# An antibody Fv against the RNA polymerase alpha C-terminal domain

The target was an RNA polymerase alpha subunit C-terminal domain-containing protein from Hyphomicrobiales.

Target sequence: MPQVSQKRTKTGGGDTEDPLLTTCLPGWIARSLARSGIHRMSQLADMKNAELLKLAGIGPRSVEQIRSAIRKFKRNRTHVSAAQSKQ

Starting Fv, numbered sequentially along each of VH and VL: VH: QVQLVQSGAEVKKPGSSVKVSCKASGGIFSKYFYSWVRQAPGQGLEYLGWIILLFGVEKYNEKFKGRVTITADKSTSTAYMELSSLRSEDTAVYYCARSAIYVIDSDDGLAYWGQGTMVTVSS VL: DVVMTQSPLSLPVTLGQPASISCRSSQSALFDDGNNYLYWFQQRPGQSPRRLIYKASNRASGVPDRFSGSGSGTDFTLKISRVEAEDVGVYYCMQSDDVSYTFGQGTKLEIK

The two are predicted to dock like this:
């Protein structure tokens, strides 16, 4: 039975629609969020700025970068969905 | 022009509380964060905490163990700092300072300061 | 637990001569975004602090070009190319770690 760990597909944050924060955010921010039990973009995407600012080690500088990452995450999901429906 | 105008000097007894005000003009009050810094006579600057009213979030220097409360009132464009359980060591000039929230802004990092409020704690 | 150490603590300078103030931090001010979150303030006698430099090397609006900031990581310098009488006062460095601020102990500049 060939156990092909299969050819390297070009899936980044993988076949998951929910990338790890370590692939989307600076390491120091991802480490702070991990201490609060947050490891994936879906856990973060709907948090308000006020909720983010209450997390340990997260201040206005971090929130600015988190918001940018969330926008990219949501844009990519919308783009993929629209492309599939246009087929 | 940004202006931060603070309340007048206060003389307090040990064990009481003081509440210092900081009225802001220039820009949209709730879209900045307001910080409090104090300076004892002949000493350096010491950070106390900040508030971002737009998000309803405050953060404090842990040294004060919950003795500091920072609030703000959008309708009067005024930030407040209250220090409780006053000691003689709390005698200082208390400053408010204003910062932009966004890192790219040239007004980040305590860009504008109030005139200071002298608080004297003595029996 | 950031400690900011300024040197010298007292700086007598002859009018028209340069002055240099050092600031050293126990924790790097350089973040992964490439910015150094290090600031310089001037406090003239009897006045509130005034920001001179933001993010290590940027002069604040209205600050004369004789003031400049440099450095990265843990070591920073404020320079005054030609000291004027109005420059008398105490100079503070400050670091932001996103959630808090830490000041140096101050450097008193005097004309001699």
């Amino acid at each position: 039975m060939p156990q092909v760990s299969q050819k390297r597909t070009k899936t980044g944050g993988g076949d998951t629609e929910d990338p790890l924060l370590t692939t989307c955010l600076p390491g120091w921010i991802a480490r702070s969020l991990a201490r609060s039990g947050i490891h994936r973009m879906s856990q973060l995407a709907d948090m308000k700025n006020a909720e983010l600012l209450k997390l340990a080690g997260i201040g206005p500088r971090s929130v600015e970068q988190i918001r940018s990452a969330i926008r990219k995450f949501k844009r990519n999901r919308t783009h993929v969905s629209a492309a599939q429906s246009k087929q | 022009q940004v202006q931060l105008v603070q309340s007048g000097a206060e003389v307090k007894k040990p064990g009481s509380s003081v509440k210092v005000s900081c009225k802001a003009s220039g820009g949209i009050f709730s879209k900045y964060f307001y910080s409090w810094v104090r300076q004892a006579p002949g000493q350096g600057l010491e950070y106390l905490g900040w508030i971002i009213l737009l998000f309803g979030v405050e953060k404090y220097n842990e040294k004060f163990k919950g003795r500091v409360t920072i609030t703000a009132d959008k309708s009067t464009s005024t930030a407040y700092m209250e220090l409780s359980s006053l000691r003689s060591e709390d005698t200082a000039v208390y400053y408010c300072a204003r910062s932009a929230i966004y890192v790219i802004d040239s007004d980040d990092g305590l860009a504008y300061w109030g005139q200071g409020t002298m608080v004297t704690v003595s029996s | 637990d950031v400690v900011m150490t300024q040197s010298p603590l007292s700086l007598p300078v002859t009018l028209g001569q340069p002055a240099s103030i050092s600031c050293r931090s126990s924790q790097s001010a350089l973040f992964d975004d490439g910015n150094n979150y290090l600031y310089w303030f001037q406090q003239r006698p009897g006045q509130s602090p005034r920001r001179l430099i933001y993010k290590a090397s940027n002069r604040a609006s209205g600050v004369p070009d004789r003031f400049s900031g440099s450095g990265s990581g843990t070591d920073f310098t404020l320079k005054i190319s030609r000291v004027e009488a109005e420059d008398v006062g105490v100079y503070y460095c400050m670091q932001s770690d996103d959630v808090s601020y830490t000041f140096g102990q101050g450097t008193k500049l005097e004309i001699k």

All structures and binding outcomes here were predicted by computation, and none was measured.

## The VH loops and target Pro60 and Glu64

The first design carried VH Glu58Asp in CDR-H2, where the glutamate had no consistent contact with the target. Introducing this mutation left the predicted affinity about where it was, and the starting Fv remained the parent. The aspartate made no lasting contact either, so shortening the side chain while keeping its charge probably changed little that the target could sense.

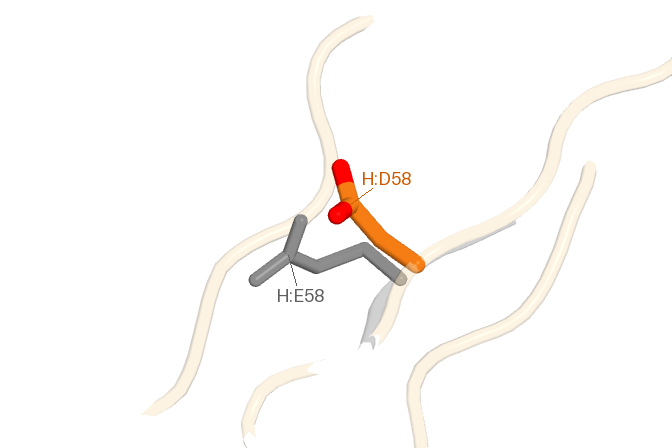
VH Glu58Asp, with the old side chain in gray and the new one in orange; target residues, blue in close-ups, are too distant to be drawn here. In every panel, a dashed line is a polar contact in that particular model; the text goes by what most predictions agree on, which may be fewer bonds.

VH Phe33Ile replaced a CDR-H1 ring that only grazed target Pro60. The change helped predicted binding, and this design became the parent. The isoleucine brushed Pro60 just as lightly, so the contacts did not explain the gain.

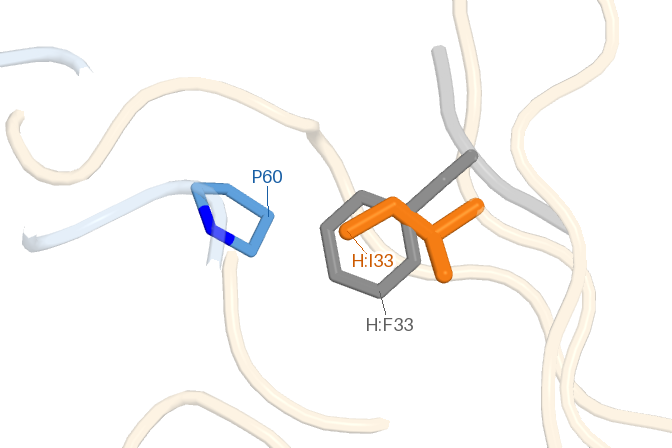
VH Phe33Ile beside target Pro60.

In CDR-H3, VH Val103Ser removed a valine that lay against target Arg61 and Glu64 and hydrogen-bonded to Glu64 through its backbone. With this mutation the complex was predicted to form more readily, and the serine was carried forward. It gave up the valine's packing but kept the backbone bond and added a side-chain hydrogen bond to Glu64. A small hydroxyl donor was probably a better neighbor for that carboxylate than a pair of methyl groups.

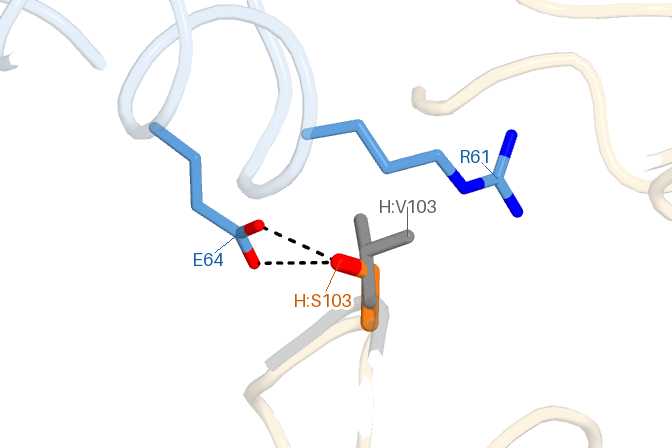
VH Val103Ser with target Arg61 and Glu64.

The next design combined VH Tyr102His with VH Ser103Glu. In the parent, the tyrosine only skimmed target Glu64, while the serine bonded to it through both backbone and hydroxyl. Taken together, the mutations worsened modelled binding, and neither was kept. The histidine remained a marginal contact. The new glutamate retained the backbone bond and rested against Glu64, but put a negative charge where the hydroxyl had been. Repulsion and the lost hydrogen bond were plausible causes, though the histidine's share could not be separated.

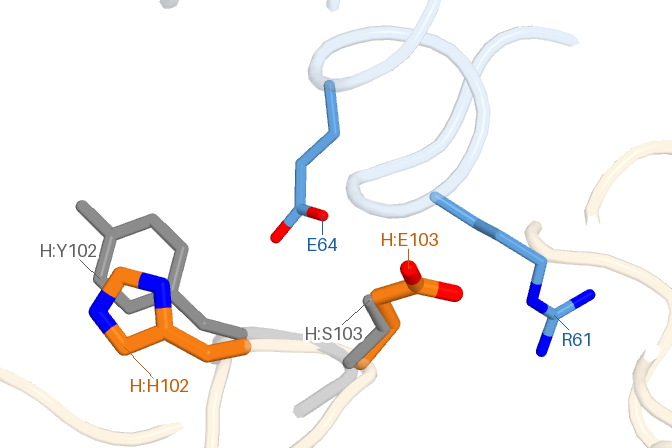
VH Ser103Glu and VH Tyr102His with target Arg61 and Glu64.

## Around target Trp28 and Arg61

VL Phe31Pro changed a CDR-L1 residue that rested on target Trp28 and Arg61. In a word, the prediction was neutral, and the parent kept its phenylalanine. Proline still met Trp28 but no longer reached Arg61, which suggested that neither an aromatic ring nor the arginine contact was essential at this position.

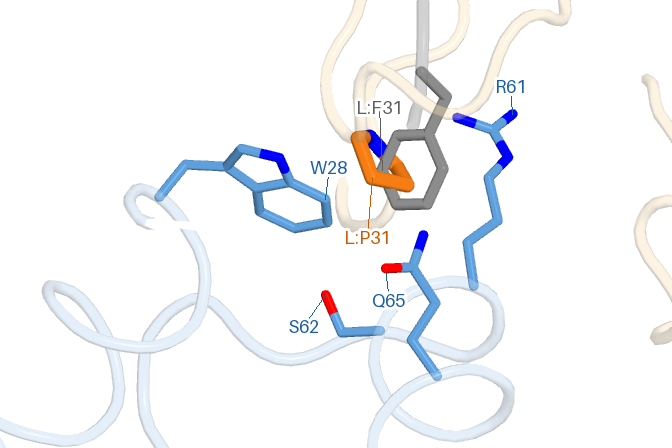
VL Phe31Pro with target Trp28, Arg61, Ser62 and Gln65.

VL Asp98Tyr altered CDR-L3, where the aspartate hydrogen-bonded to the backbone of target Gly59, Arg61 and Ser62 and to the Ser62 side chain, while packing against Gly59 and Arg61. Binding of this variant was expected to fall far below the parent's, and it was set aside. The tyrosine could not be placed reliably, so there were no new contacts to interpret. The aspartate had sat at the start of a target helix, where exposed backbone amides welcome a carboxylate, and a bulky neutral ring presumably could not cap the helix in the same way.

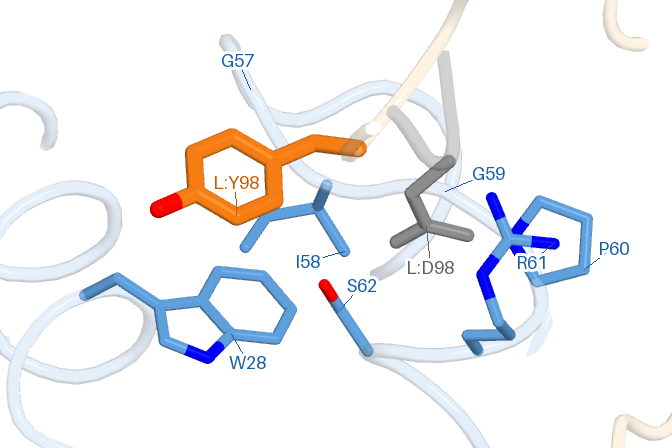
VL Asp98Tyr with target Trp28 and the stretch from Gly57 to Ser62.

VH Ser103Lys came together with VL Tyr39Trp. The serine had been hydrogen-bonded to target Glu64, whereas the CDR-L1 tyrosine had no persistent target contact. Introducing the pair lowered the predicted affinity, and the parent stood. The lysine lay along target Arg61 and Glu64 and kept the backbone bond, but formed no salt bridge despite its complementary charge. The tryptophan found no steady partner on the target, and VL Ser96 lost its backbone hydrogen bond to Arg61. Losing the hydroxyl at VH 103 may have mattered, as may an indirect disturbance from the larger VL ring.

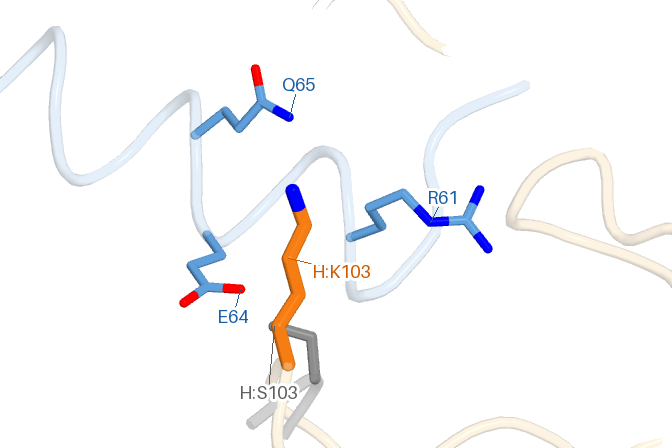
VH Ser103Lys with target Arg61, Glu64 and Gln65.

## Along the target from Asn49 to Ser62

VH Val57Leu enlarged a CDR-H2 residue nestled against target Ala50, Leu53 and Lys54. The change hurt predicted binding badly and was dropped. Leucine touched the same residues, but VH Lys59 lost a hydrogen bond to the backbone of target Leu55, and VL Phe31 picked up a contact with target Ile29. Those shifts hinted that the longer, differently branched side chain had nudged the target out of its seat. Even a conservative hydrophobic swap can be costly against a helix that leaves little room.

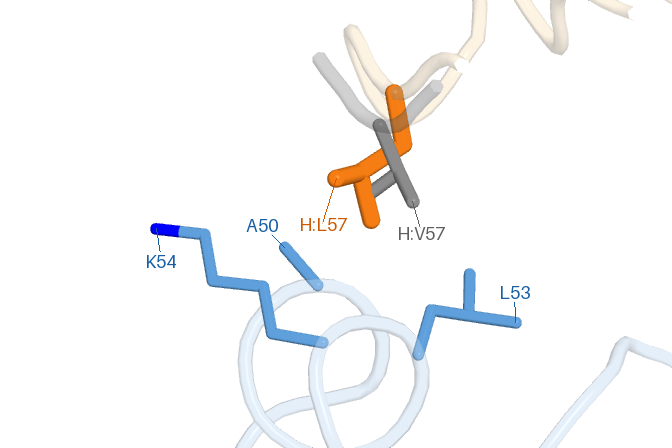
VH Val57Leu with target Ala50, Leu53 and Lys54.

VL Asp98Glu added a methylene to the acid that bonded to target Gly59, Arg61 and Ser62. With this mutation the complex was expected to form less readily, so the aspartate stayed. Glutamate packed along the same stretch and preserved the bonds to Arg61 and Ser62, but lost the one to the Gly59 backbone. Nearby, target Pro60 lost its contact with VH Trp50 and gained one with VH Ile101. Charge alone was apparently not enough, and the shorter acid probably placed its carboxylate more precisely.

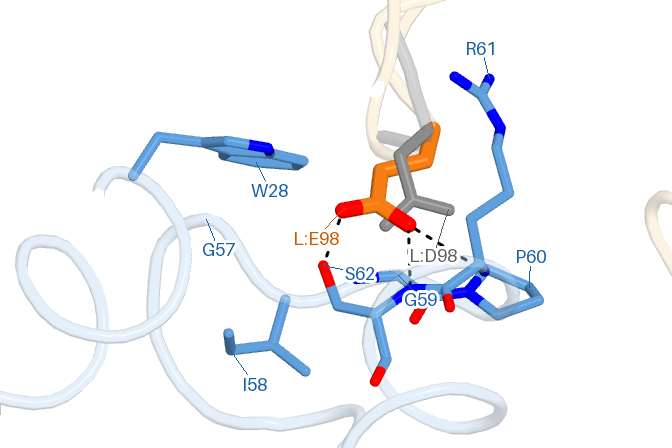
VL Asp98Glu with target Trp28 and residues Gly57 through Ser62.

Back in CDR-H2, VH Gly56Val put a side chain on a glycine that made only glancing contact with target Lys54. This mutation left computed binding more or less alone and was not adopted. The valine scarcely reached Lys54 either. Unlike its neighbor at VH 57, this position seemed peripheral enough to accept extra bulk.

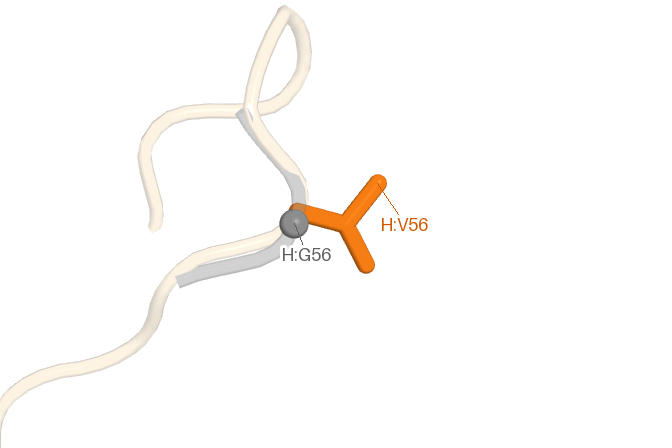
VH Gly56Val, with no target residue near enough to be drawn.

VH Phe55Tyr and VL Phe31Tyr each added a hydroxyl to an interface ring. The VH phenylalanine had covered target Asn49, Ala50 and Leu53, and the VL one target Trp28 and Arg61. The predicted result, in a word, was better, and both mutations entered the parent. VH Tyr55 kept its packing and gained a hydrogen bond to Asn49, while VL Tyr31 held on to Trp28 and let go of Arg61. Elsewhere, VH Ser103 now packed against Arg61, and VL Asp98 against Trp28. The bond to Asn49 offered an attractive explanation, but neither tyrosine was tried alone, so the gain belonged to the pair.

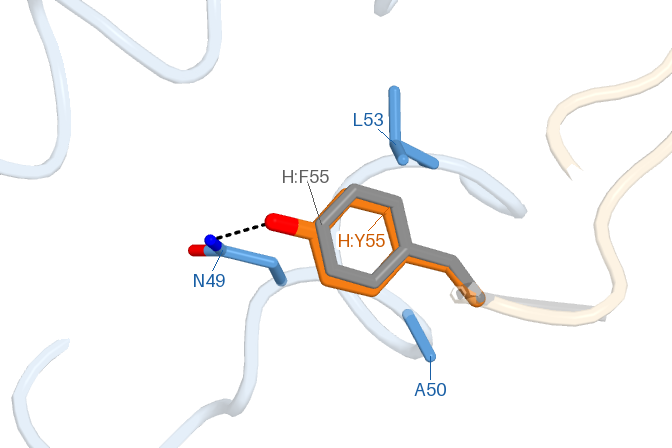
VH Phe55Tyr with target Asn49, Ala50 and Leu53.

## The target helix bearing Arg61 and Glu64

VH Ser103Pro replaced a serine that by now touched target Arg61 as well as bonding to Glu64. Binding was expected to decrease relative to the parent, and the serine was retained. Proline packed against both target residues but hydrogen-bonded to neither. It has no backbone amide hydrogen and no hydroxyl to offer a carboxylate, which probably accounted for the loss.

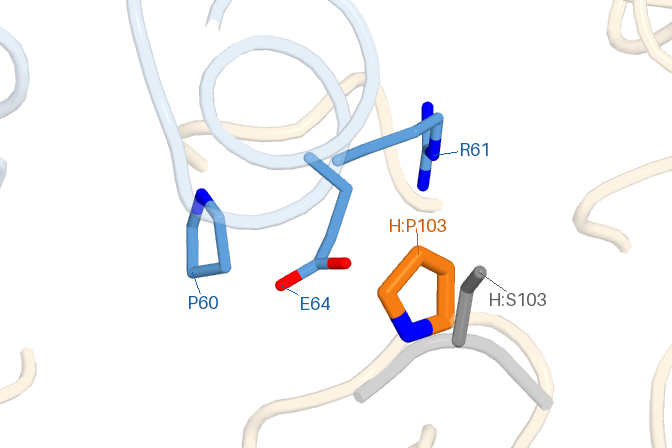
VH Ser103Pro with target Pro60, Arg61 and Glu64.

Another design paired VH Ser103Met with VL Ser96Asp. The VH serine had contacted target Arg61 and Glu64, and the VL serine, in CDR-L3, had bonded to Arg61 through backbone and side chain. Introducing both mutations reduced the modelled affinity, and the parent was unchanged. The aspartate kept the backbone bond and formed a salt bridge with Arg61. The methionine kept the Arg61 packing and the backbone bond to Glu64, but lacked the side-chain bond. VH Ile52 gained contact with target Pro60 and VL Tyr31 with Arg61, while VL Asp98 parted from target Trp28. The missing VH hydroxyl may have outweighed the salt bridge, though the aspartate's own effect remained unknown.

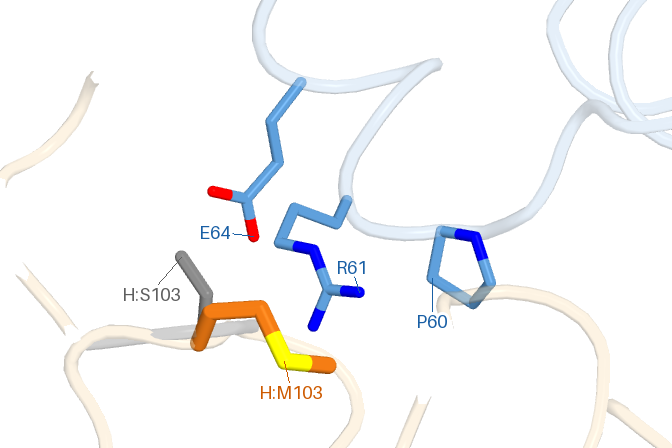
VH Ser103Met with target Pro60, Arg61 and Glu64.

VH Ser103Asn exchanged the same serine, with its hold on target Arg61 and Glu64, for a somewhat larger polar residue. The change hurt computed binding and was not kept. Asparagine retained the backbone bond and leaned on Glu64, but made no side-chain hydrogen bond and lost the Arg61 contact. An amide can donate hydrogen bonds, so the serine's advantage probably lay in its size and the placement of its donor.

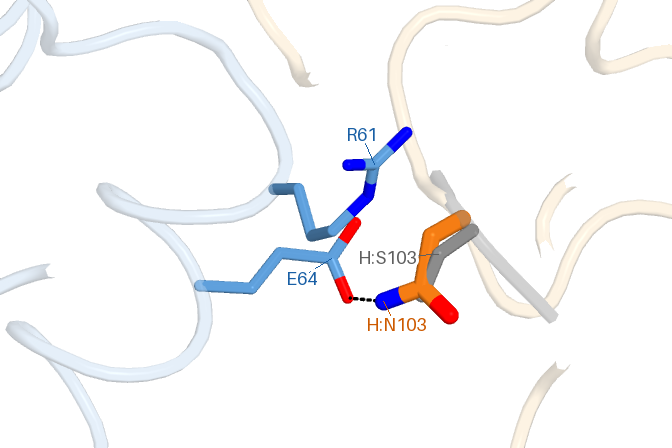
VH Ser103Asn with target Arg61 and Glu64.

VL Asp98Val put a hydrophobic residue in place of the aspartate that bonded to target Gly59, Arg61 and Ser62 and also touched Trp28. Binding was predicted to drop steeply relative to the parent, which kept its aspartate. Valine packed against target Trp28 and Ile58 and made none of the hydrogen bonds. Arg61 gained a contact with VL Tyr31 and a bond to the backbone of VL Asp97, but lost its contact with VH Ser103. These adjustments apparently could not make up for leaving the helix uncapped.

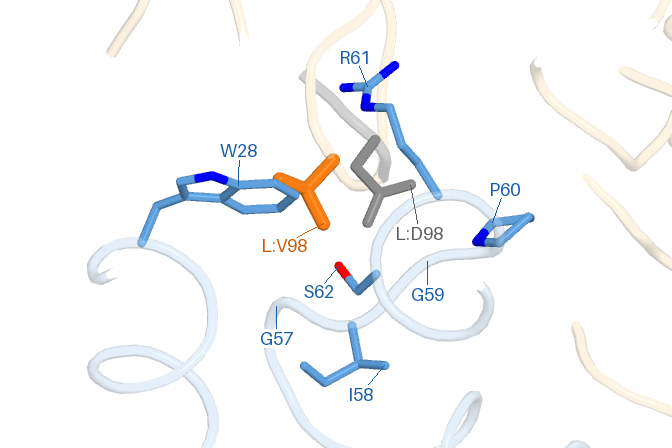
VL Asp98Val with target Trp28 and the segment from Gly57 to Ser62.

VL Tyr37Phe removed the hydroxyl from a CDR-L1 ring lying against target Arg61. The mutation made little difference to predicted binding, and the tyrosine stayed. Phenylalanine met Arg61 as well, suggesting that the ring supplied this contact and the hydroxyl added little.

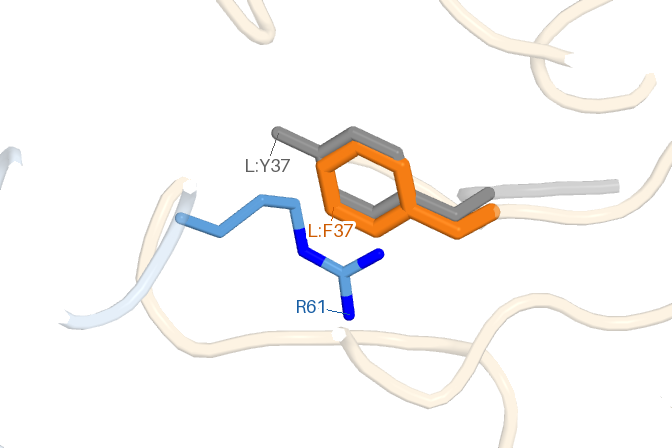
VL Tyr37Phe beside target Arg61.

## The interface as a whole

The best-ranked design carried VH Phe33Ile, VH Phe55Tyr, VH Val103Ser and VL Phe31Tyr. Its predicted binding was far better than that of the starting Fv, although its interface was modelled with only moderate confidence.

Final Fv: VH: QVQLVQSGAEVKKPGSSVKVSCKASGGIFSKYIYSWVRQAPGQGLEYLGWIILLYGVEKYNEKFKGRVTITADKSTSTAYMELSSLRSEDTAVYYCARSAIYSIDSDDGLAYWGQGTMVTVSS VL: DVVMTQSPLSLPVTLGQPASISCRSSQSALYDDGNNYLYWFQQRPGQSPRRLIYKASNRASGVPDRFSGSGSGTDFTLKISRVEAEDVGVYYCMQSDDVSYTFGQGTKLEIK

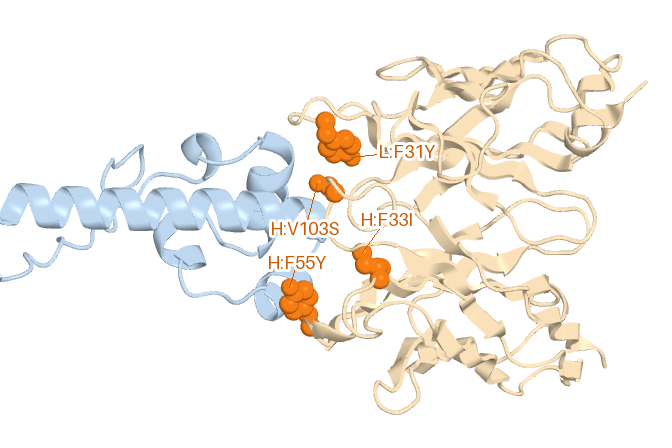
The final complex, with the target in pale blue, the Fv in pale orange and the side chains that differ from the start as orange spheres.

The predictions favored short, precisely placed polar side chains against the target helix that begins at Pro60. At VL 98 they favored aspartate, bonded to target Gly59, Arg61 and Ser62; glutamate was worse, and tyrosine and valine were far worse. At VH 103 they favored serine, the only residue tried that bonded to target Glu64 through both backbone and side chain. Valine, proline and asparagine ranked below it, as did glutamate, lysine and methionine, each in company with another mutation.

Against the target helix from Asn49 to Lys54, the predictions strongly preferred valine to leucine at VH 57. They also favored tyrosine at VH 55 together with tyrosine at VL 31, beside target Trp28, and isoleucine at VH 33 for reasons the contacts did not reveal. Either ring tried at VL 37 served against target Arg61, and VH 56 and VH 58 tolerated their mutations.

The final model also placed VH Trp50 on target Pro60, VH Lys59 along the target backbone at Leu53, Leu55 and Ile58, VL Asp32 by target Pro26, Trp28 and Gln65, and VL Val99 on target Gly57 and Ile58, but these positions were never varied. Among those that were, the predictions argued against adding bulk at VH 57 and against trading the hydrogen bonds of VL Asp98 or VH Ser103 for packing or charge alone.